# Designing a minibinder against a GntR family regulator

The target is a GntR family transcriptional regulator from Verrucomicrobiaceae, possibly just one domain of it, and the binder is a 71-residue helical protein.

Target sequence: MLPFRFQILDGIPVSDQLVKAVQRAVLTGELAAGEKFPSVRVLAQELRISPTTAHKAVLELRDSGFLATRPGAGMVVVTPVGGSREQLVAQLIPACRDLLRQASLLGLTPDETLDAVRRALSEKP

Starting design: GFESFEELAKEALAYLEGESEEAAEELRFYVEDLKEEKEEEGLSEEELFEALREFLRDLFEENGFDEDFFE

Predicted structure:
């Protein structure tokens, strides 16, 4: 079916989630460079999302250097220039900003916020 | 209504160019993606046509365009 794991969460635009999931899969090696990637049509069918949502995600992935169209192969996975664990960490920055914003609304200091993250890490899912 | 992928694509682009250049551009990209998929995967003319209709319904709904277009 899909060559990567993806789970839709409420409260976040689906196209943004799809972009992040594919980027993560490429950077971790779950999707290998040169691997064939599903068309917009197939993505929409498999994920049960609208074609325009799937298309927006694919366009963003092509623009950010994670997908490319190649003659005779269709759409394929590519490794962006400088692909590394540093780019994986960078994917966390928006979520960290959201966390810090929420913590500020609660009146928490950055140190208290980091402590909360450490506590969450020590607790099993 | 529309009888072919080419007719639907042509008429939809003409309509959208009068309503929203942004939507027209999005459609142009998708039409090219479908043509490429047909060559790579061997989609039938009917499959192309239905895929384009589904995309257009979604695009029109998302932007609030007149769905009478699809008569």
């Amino acid at each position: 079916m899909l060559p990567f794991r993806f789970q839709i969460l409420d409260g976040i635009p689906v196209s943004d989630q799809l972009v992040k999931a594919v980027q993560r899969a490429v950077l971790t090696g779950e999707l290998a460079a040169g691997e064939k990637f599903p068309s917009v049509r197939v993505l929409a069918q498999e994920l049960r999302i609208s074609p325009t949502t799937a298309h927006k995600a694919v366009l963003e992935l092509r623009d950010s250097g994670f997908l490319a169209t190649r003659p005779g192969a269709g759409m394929v996975v590519v490794t962006p220039v400088g692909g590394s664990r540093e780019q994986l960490v960078a994917q966390l920055i928006p979520a960290c900003r959201d966390l810090l914003r929420q913590a500020s609304l609660l009146g928490l200091t950055p140190d208290e916020t980091l402590d909360a993250v450490r506590r969450a890490l020590s607790e099993k899912p | 209504g529309f009888e072919s992928f080419e007719e639907l694509a042509k008429e939809a682009l003409a309509y959208l160019e009068g309503e929203s250049e942004e939507a027209a551009e999005e459609l142009r990209f998708y039409v090219e993606d479908l043509k490429e998929e047909k060559e790579e995967e061997g989609l039938s003319e009917e499959e192309l046509f239905e895929a384009l209709r589904e995309f257009l319904r979604d695009l029109f709904e998302e932007n609030g365009f007149d769905e009478d277009f699809f008569e």

The target's site combines helical residues (V40, R41, P51, T52, H55, K56, L59, R62) with loop and strand residues (K36, S39, S50, G72 to G74). The binder approaches it with its second and third helices, bringing aromatic side chains to the area around H55 and acidic ones to the positive charges.

All structures and outcomes here come from computation, and none has been checked by experiment. Each trial mutates the binder and is compared with the working design, the best one so far.

## Trial 1: E36D and F55V

Together, E36D and F55V are expected to hurt. Binder E36, on helix 2, only grazes the target, whereas F55, on helix 3, rests against target P51, T52 and H55. The variant has no reliable predicted placement. Valine may be too small to fill the ring's space, but the two mutations cannot be separated, and neither is kept.

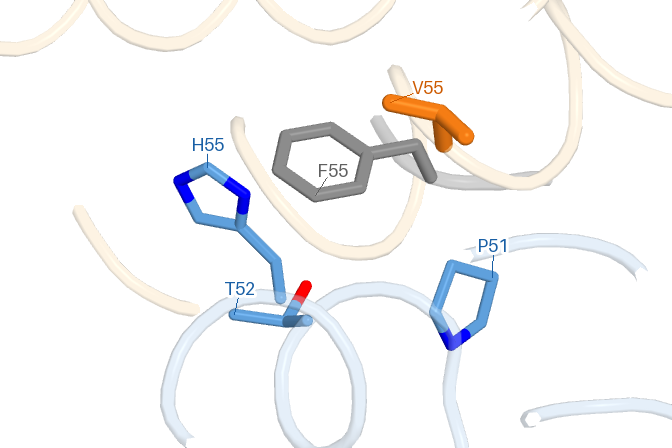
F55V beside target P51, T52 and H55, with the old side chain gray, the new one orange and target residues blue. Here and below, any dashes link polar atoms that lie close in one sampled model; some don't hold up in repeat predictions, and the text doesn't count them.

## Trial 2: E26F

E26F is expected to help greatly. The glutamate on helix 2 makes only glancing contact with target T52, H55 and K56. Phenylalanine settles against these and L59, while the binder backbone at positions 26 and 30 hydrogen-bonds to target H55. Binder D58 loses contacts around target S50, P51 and T52, but covering nonpolar surface with a ring apparently outweighs that. F26 joins the working design.

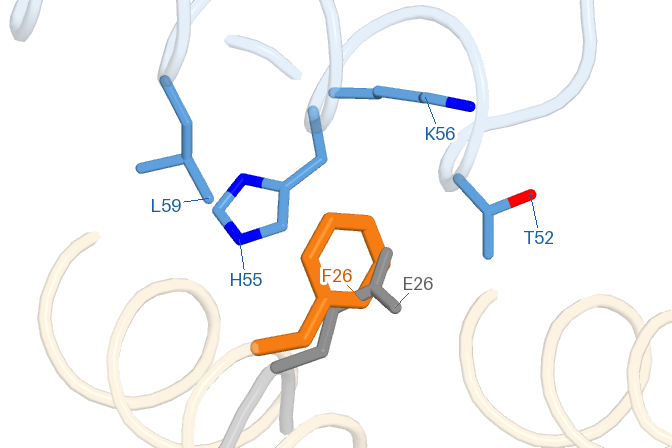
E26F with target T52, H55, K56 and L59.

## Trial 3: F26I and E62R

The pairing of F26I with E62R is predicted to be very harmful. No dependable complex emerges. Isoleucine replaces the flat ring with a smaller, branched group, and arginine replaces the helix 3 glutamate that hydrogen-bonds to target T52, putting positive charge near target K56. Either could be responsible, and both are dropped.

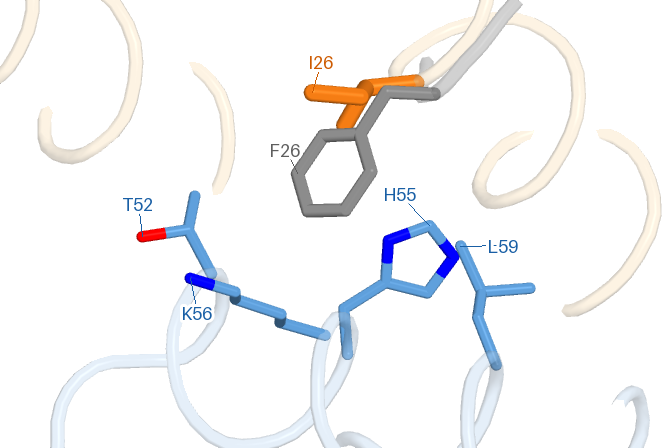
F26I with target T52, H55, K56 and L59.

## Trial 4: E37D

E37D is expected to hurt badly. Like the glutamate on helix 2, aspartate hydrogen-bonds to target S39 and forms a salt bridge with target R41. The differences lie elsewhere: binder F29 and D33 gain contacts, but F26 leaves target T52 and Y30 leaves target H55. The shorter acid may keep its partners only by shifting the helix. E37 stays.

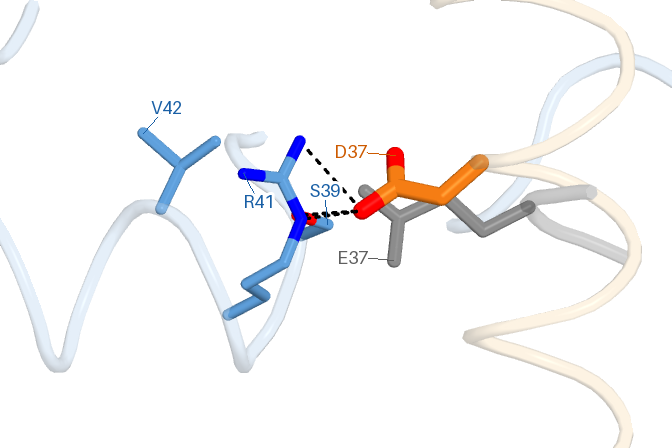
E37D with target S39, R41 and V42.

## Trial 5: E62Y

A harmful effect is predicted for E62Y. The glutamate hydrogen-bonds to target T52, while tyrosine finds no lasting partner. Binder D58 picks up bonds to target S50 and T52, evidently without making up the loss. A carboxylate seems to suit this polar edge better than a bulky ring, and E62 is retained.

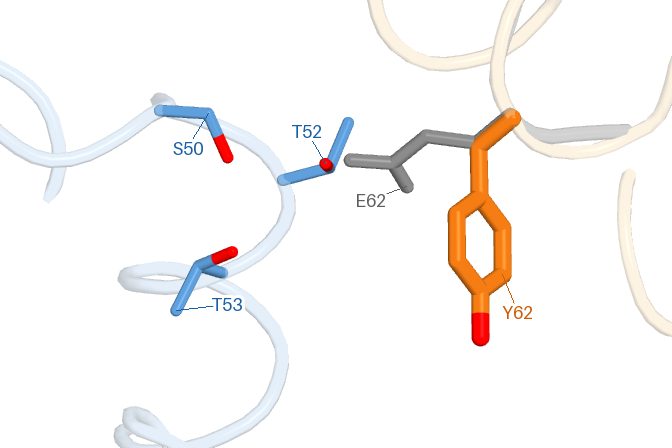
E62Y with target S50, T52 and T53.

## Trial 6: F29Q and E40N

F29Q and E40N, both on helix 2, are expected to hurt severely in combination. Glutamine still touches target L59, though it is a more polar neighbor for leucine than phenylalanine is. Asparagine stays against target G72 but lacks the glutamate's hydrogen bond to the G74 backbone, and binder E37 no longer rests on target S39. The cost cannot be assigned to either mutation, and neither carries forward.

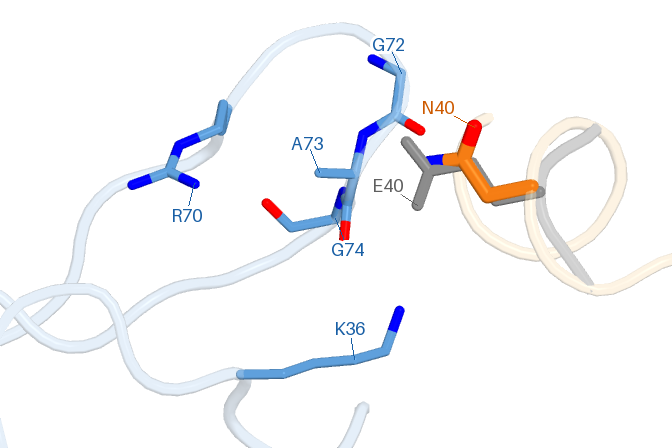
E40N with target K36, R70, G72, A73 and G74.

## Trial 7: E40F

E40F is predicted to be harmless, with no real gain either. The ring lies against target G72 and gives up the hydrogen bond to the G74 backbone. That bond therefore looks dispensable, at least when a large side chain takes the glutamate's place. The working design keeps E40.

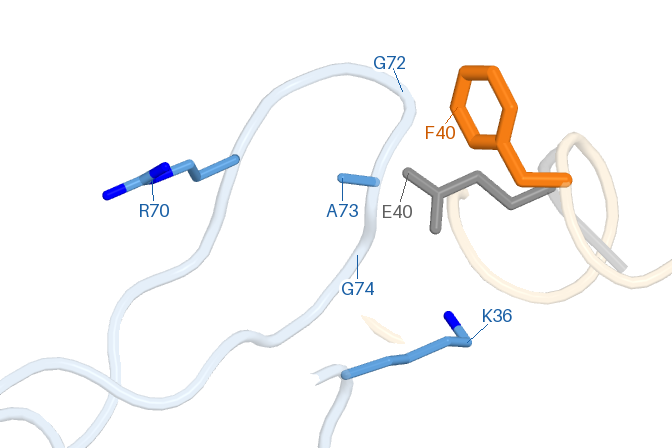
E40F with target K36, R70, G72, A73 and G74.

## Trial 8: F26Y and E40Y

Introducing F26Y with E40Y is expected to hurt considerably. Binder Y26 keeps target H55 and L59 but loses T52 and K56, and the Y30 backbone bond to target H55 disappears, although binder D58 gains contacts. Y40 touches target G72, as phenylalanine does. That resemblance casts suspicion on the added hydroxyl at position 26, but no variant isolates it. Both mutations are discarded.

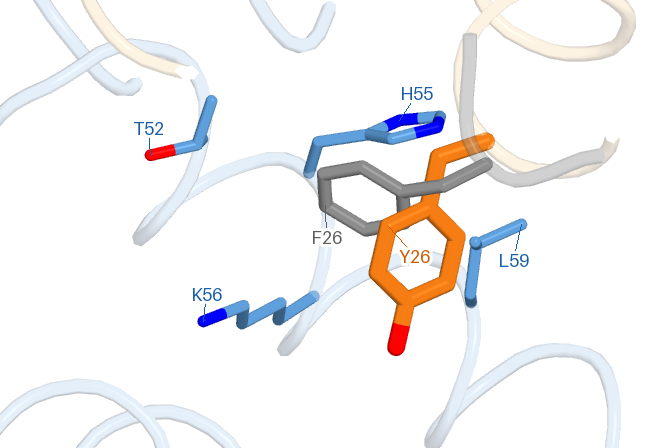
F26Y with target T52, H55, K56 and L59.

## Trial 9: A51R

The prediction for A51R is strongly harmful. The alanine on helix 3 just brushes target R41, and with arginine there the binder cannot be placed with confidence. A long, positive side chain probably crowds and repels R41, which is also the salt-bridge partner of binder E37. A51 remains.

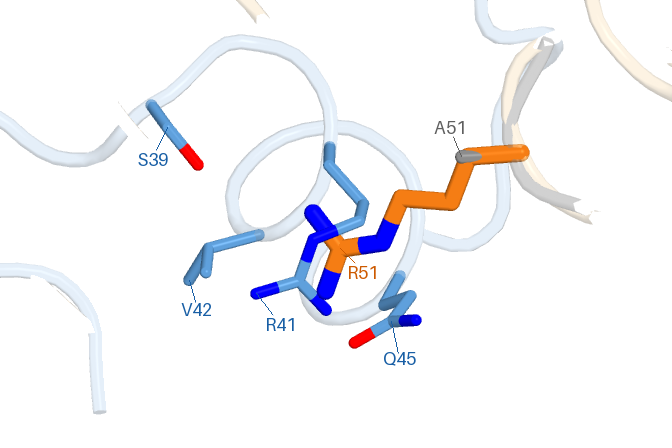
A51R, overlaid on the earlier design's pose, with target S39, R41, V42 and Q45.

## Trial 10: E37W

E37W is expected to hurt a great deal. Tryptophan cannot reproduce the glutamate's combination of a hydrogen bond to target S39 and a salt bridge to target R41, and no convincing binding arrangement is found. Taken with E37D, this suggests that the position needs both negative charge and glutamate's reach. E37 is kept.

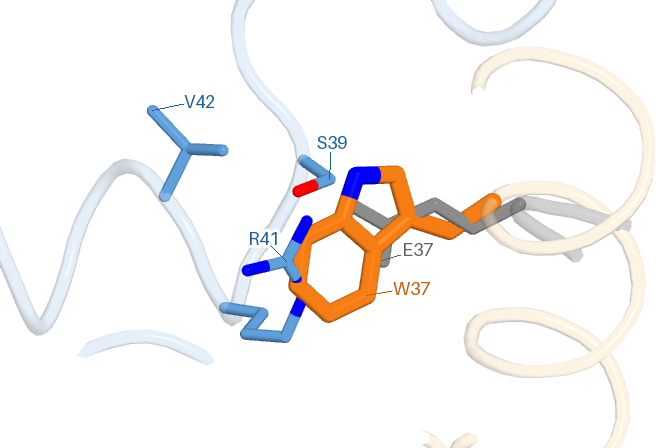
E37W, overlaid on the earlier design's pose, with target S39, R41 and V42.

## Trial 11: E40R

E40R is predicted to be helpful. Where glutamate touches target G72 and bonds to the G74 backbone, arginine stretches along G72, A73 and G74. It does bring a like charge close to target K36, and binder E41 loses its salt bridge to that lysine. Glycine and alanine leave the backbone accessible, so broader coverage by a long, flexible side chain plausibly outweighs the electrostatic cost. R40 enters the working design.

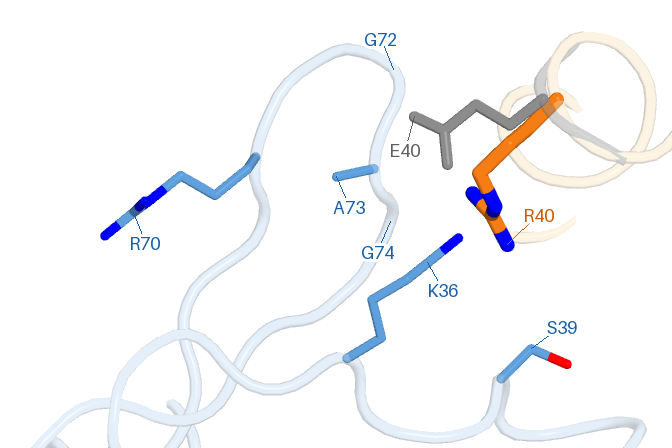
E40R with target K36, S39, R70, G72, A73 and G74.

## Trial 12: F29V and F55R

Combined, F29V and F55R are expected to do great harm. The mutations remove the binder rings that meet target L59 and the target patch of P51, T52 and H55, and the modelled pose becomes unreliable. Arginine may be a poor fit for that patch, and valine may fall short of L59. Their shares are unknown, and neither is adopted.

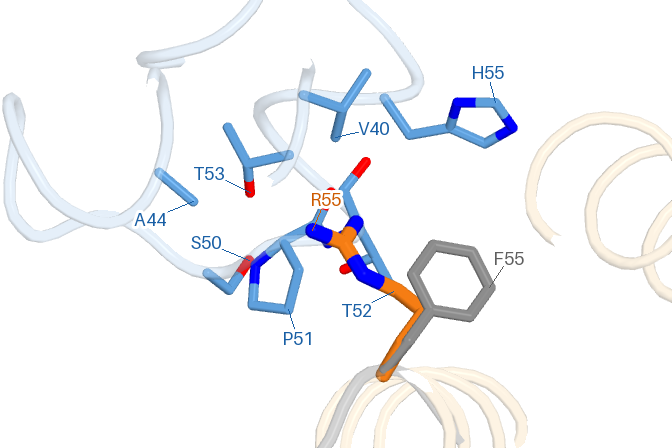
F55R, overlaid on the earlier design's pose, with target V40, A44, S50, P51, T52, T53 and H55.

## Trial 13: E36H and E54L

E36H with E54L is predicted to be highly harmful. Binder E36 skims target R70, P71, G72 and G74, and E54, on helix 3, leans against target P51. Neither replacement holds a steady contact, and binder R40 slips off target G74. Removing acids that face a positively charged site may contribute, although neither forms a salt bridge in the working design. Both glutamates stay.

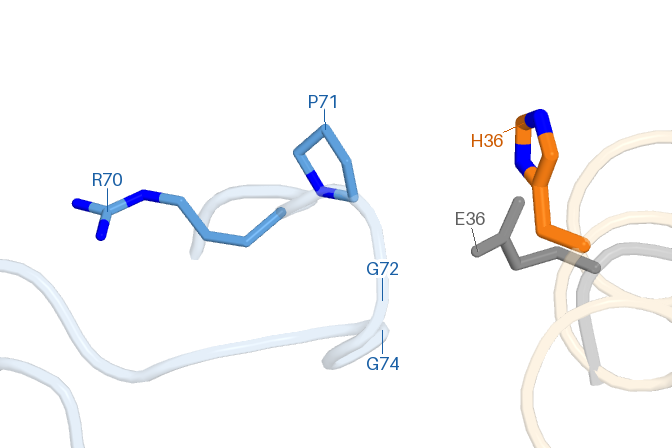
E36H with target R70, P71, G72 and G74.

## Trial 14: F29T and D58A

F29T and D58A together are expected to help. Position 29 trades contact with target L59 for a threonine hydrogen bond to target H55. On helix 3, the aspartate beside target P51 becomes an alanine that only skirts S50 and T52. The gain could come from the new bond, from removing a charge that is awkward to bury, or from both. The pair is carried into the working design.

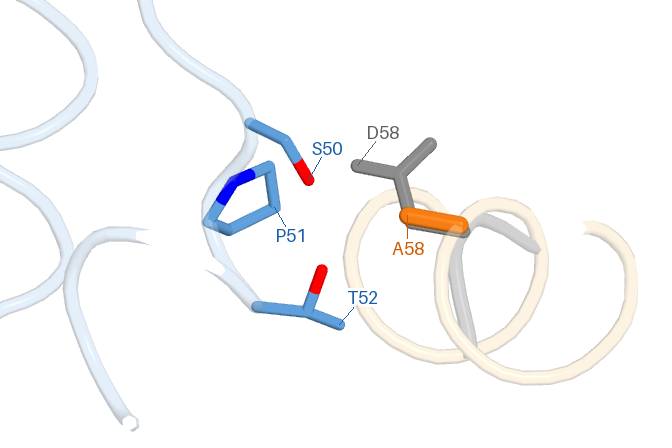
D58A with target S50, P51 and T52.

## Trial 15: E37D

In this updated background, E37D is expected to hurt. Aspartate again preserves the interactions with target S39 and R41. Binder T29, D33 and E36 gain contacts with target L59, V40 and G72 respectively, but D33 loses its salt bridge to target R62. As in trial 4, the shorter side chain seems to force adjustments along helix 2. E37 is retained.

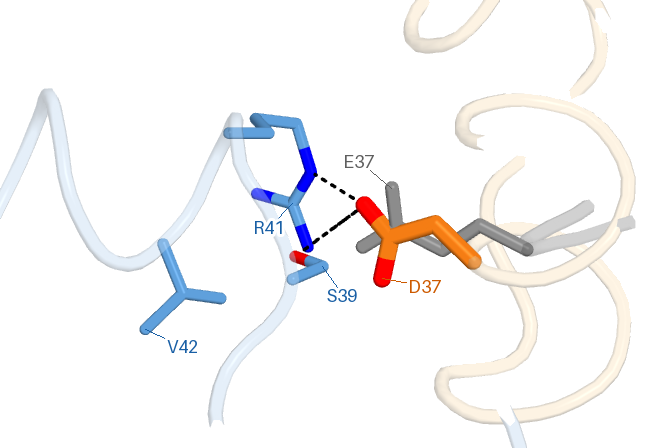
E37D with target S39, R41 and V42.

## Trial 16: L43W

L43W is predicted to be harmful. In the loop between binder helices 2 and 3, leucine and tryptophan both lie against target R41. The larger ring finds no new partner, and binder E54 loses touch with target P51, perhaps because the extra bulk displaces helix 3. L43 stays.

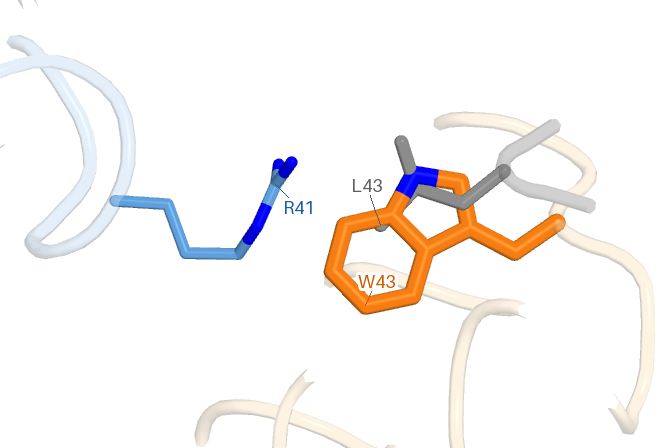
L43W with target R41.

## The resulting design

The best design is the one from trial 14, carrying E26F, F29T, E40R and D58A. It is predicted to be far better than the start, and its interface is modelled with confidence.

Final design: GFESFEELAKEALAYLEGESEEAAEFLRTYVEDLKEEKEREGLSEEELFEALREFLRALFEENGFDEDFFE

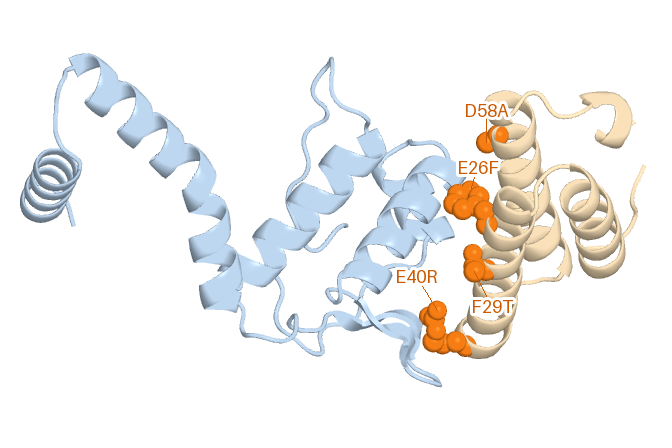
The whole final complex, with the target pale blue, the binder pale orange and side chains that differ from the start shown as orange spheres.

## What this target wants from a binder

The predictions favor aromatic side chains around target H55. Binder F26 brings the largest gain by covering target T52, H55, K56 and L59, with Y30 against target V40 and H55, and F55 against target P51, T52 and H55. Every variant replacing F26 or F55 fares worse, though each also carries another mutation. Nearby, a small hydrogen-bonding T29 and an uncharged A58 are favored as a pair.

Around this center, the models favor well-placed acids: E37 for target S39 and R41, E62 for target T52, and, on contact evidence only, D33 for target R62. At binder position 40, a long arginine lying along target G72 to G74 does best among the residues tried, despite the nearby target K36.

The predictions argue against shortening E37, putting a large ring at binder position 37, 43 or 62, placing arginine at 51 beside target R41, or replacing E36 and E54 together with histidine and leucine. They also show that a mutation can keep its own contacts and still be unfavorable, so each change is best judged across the whole interface.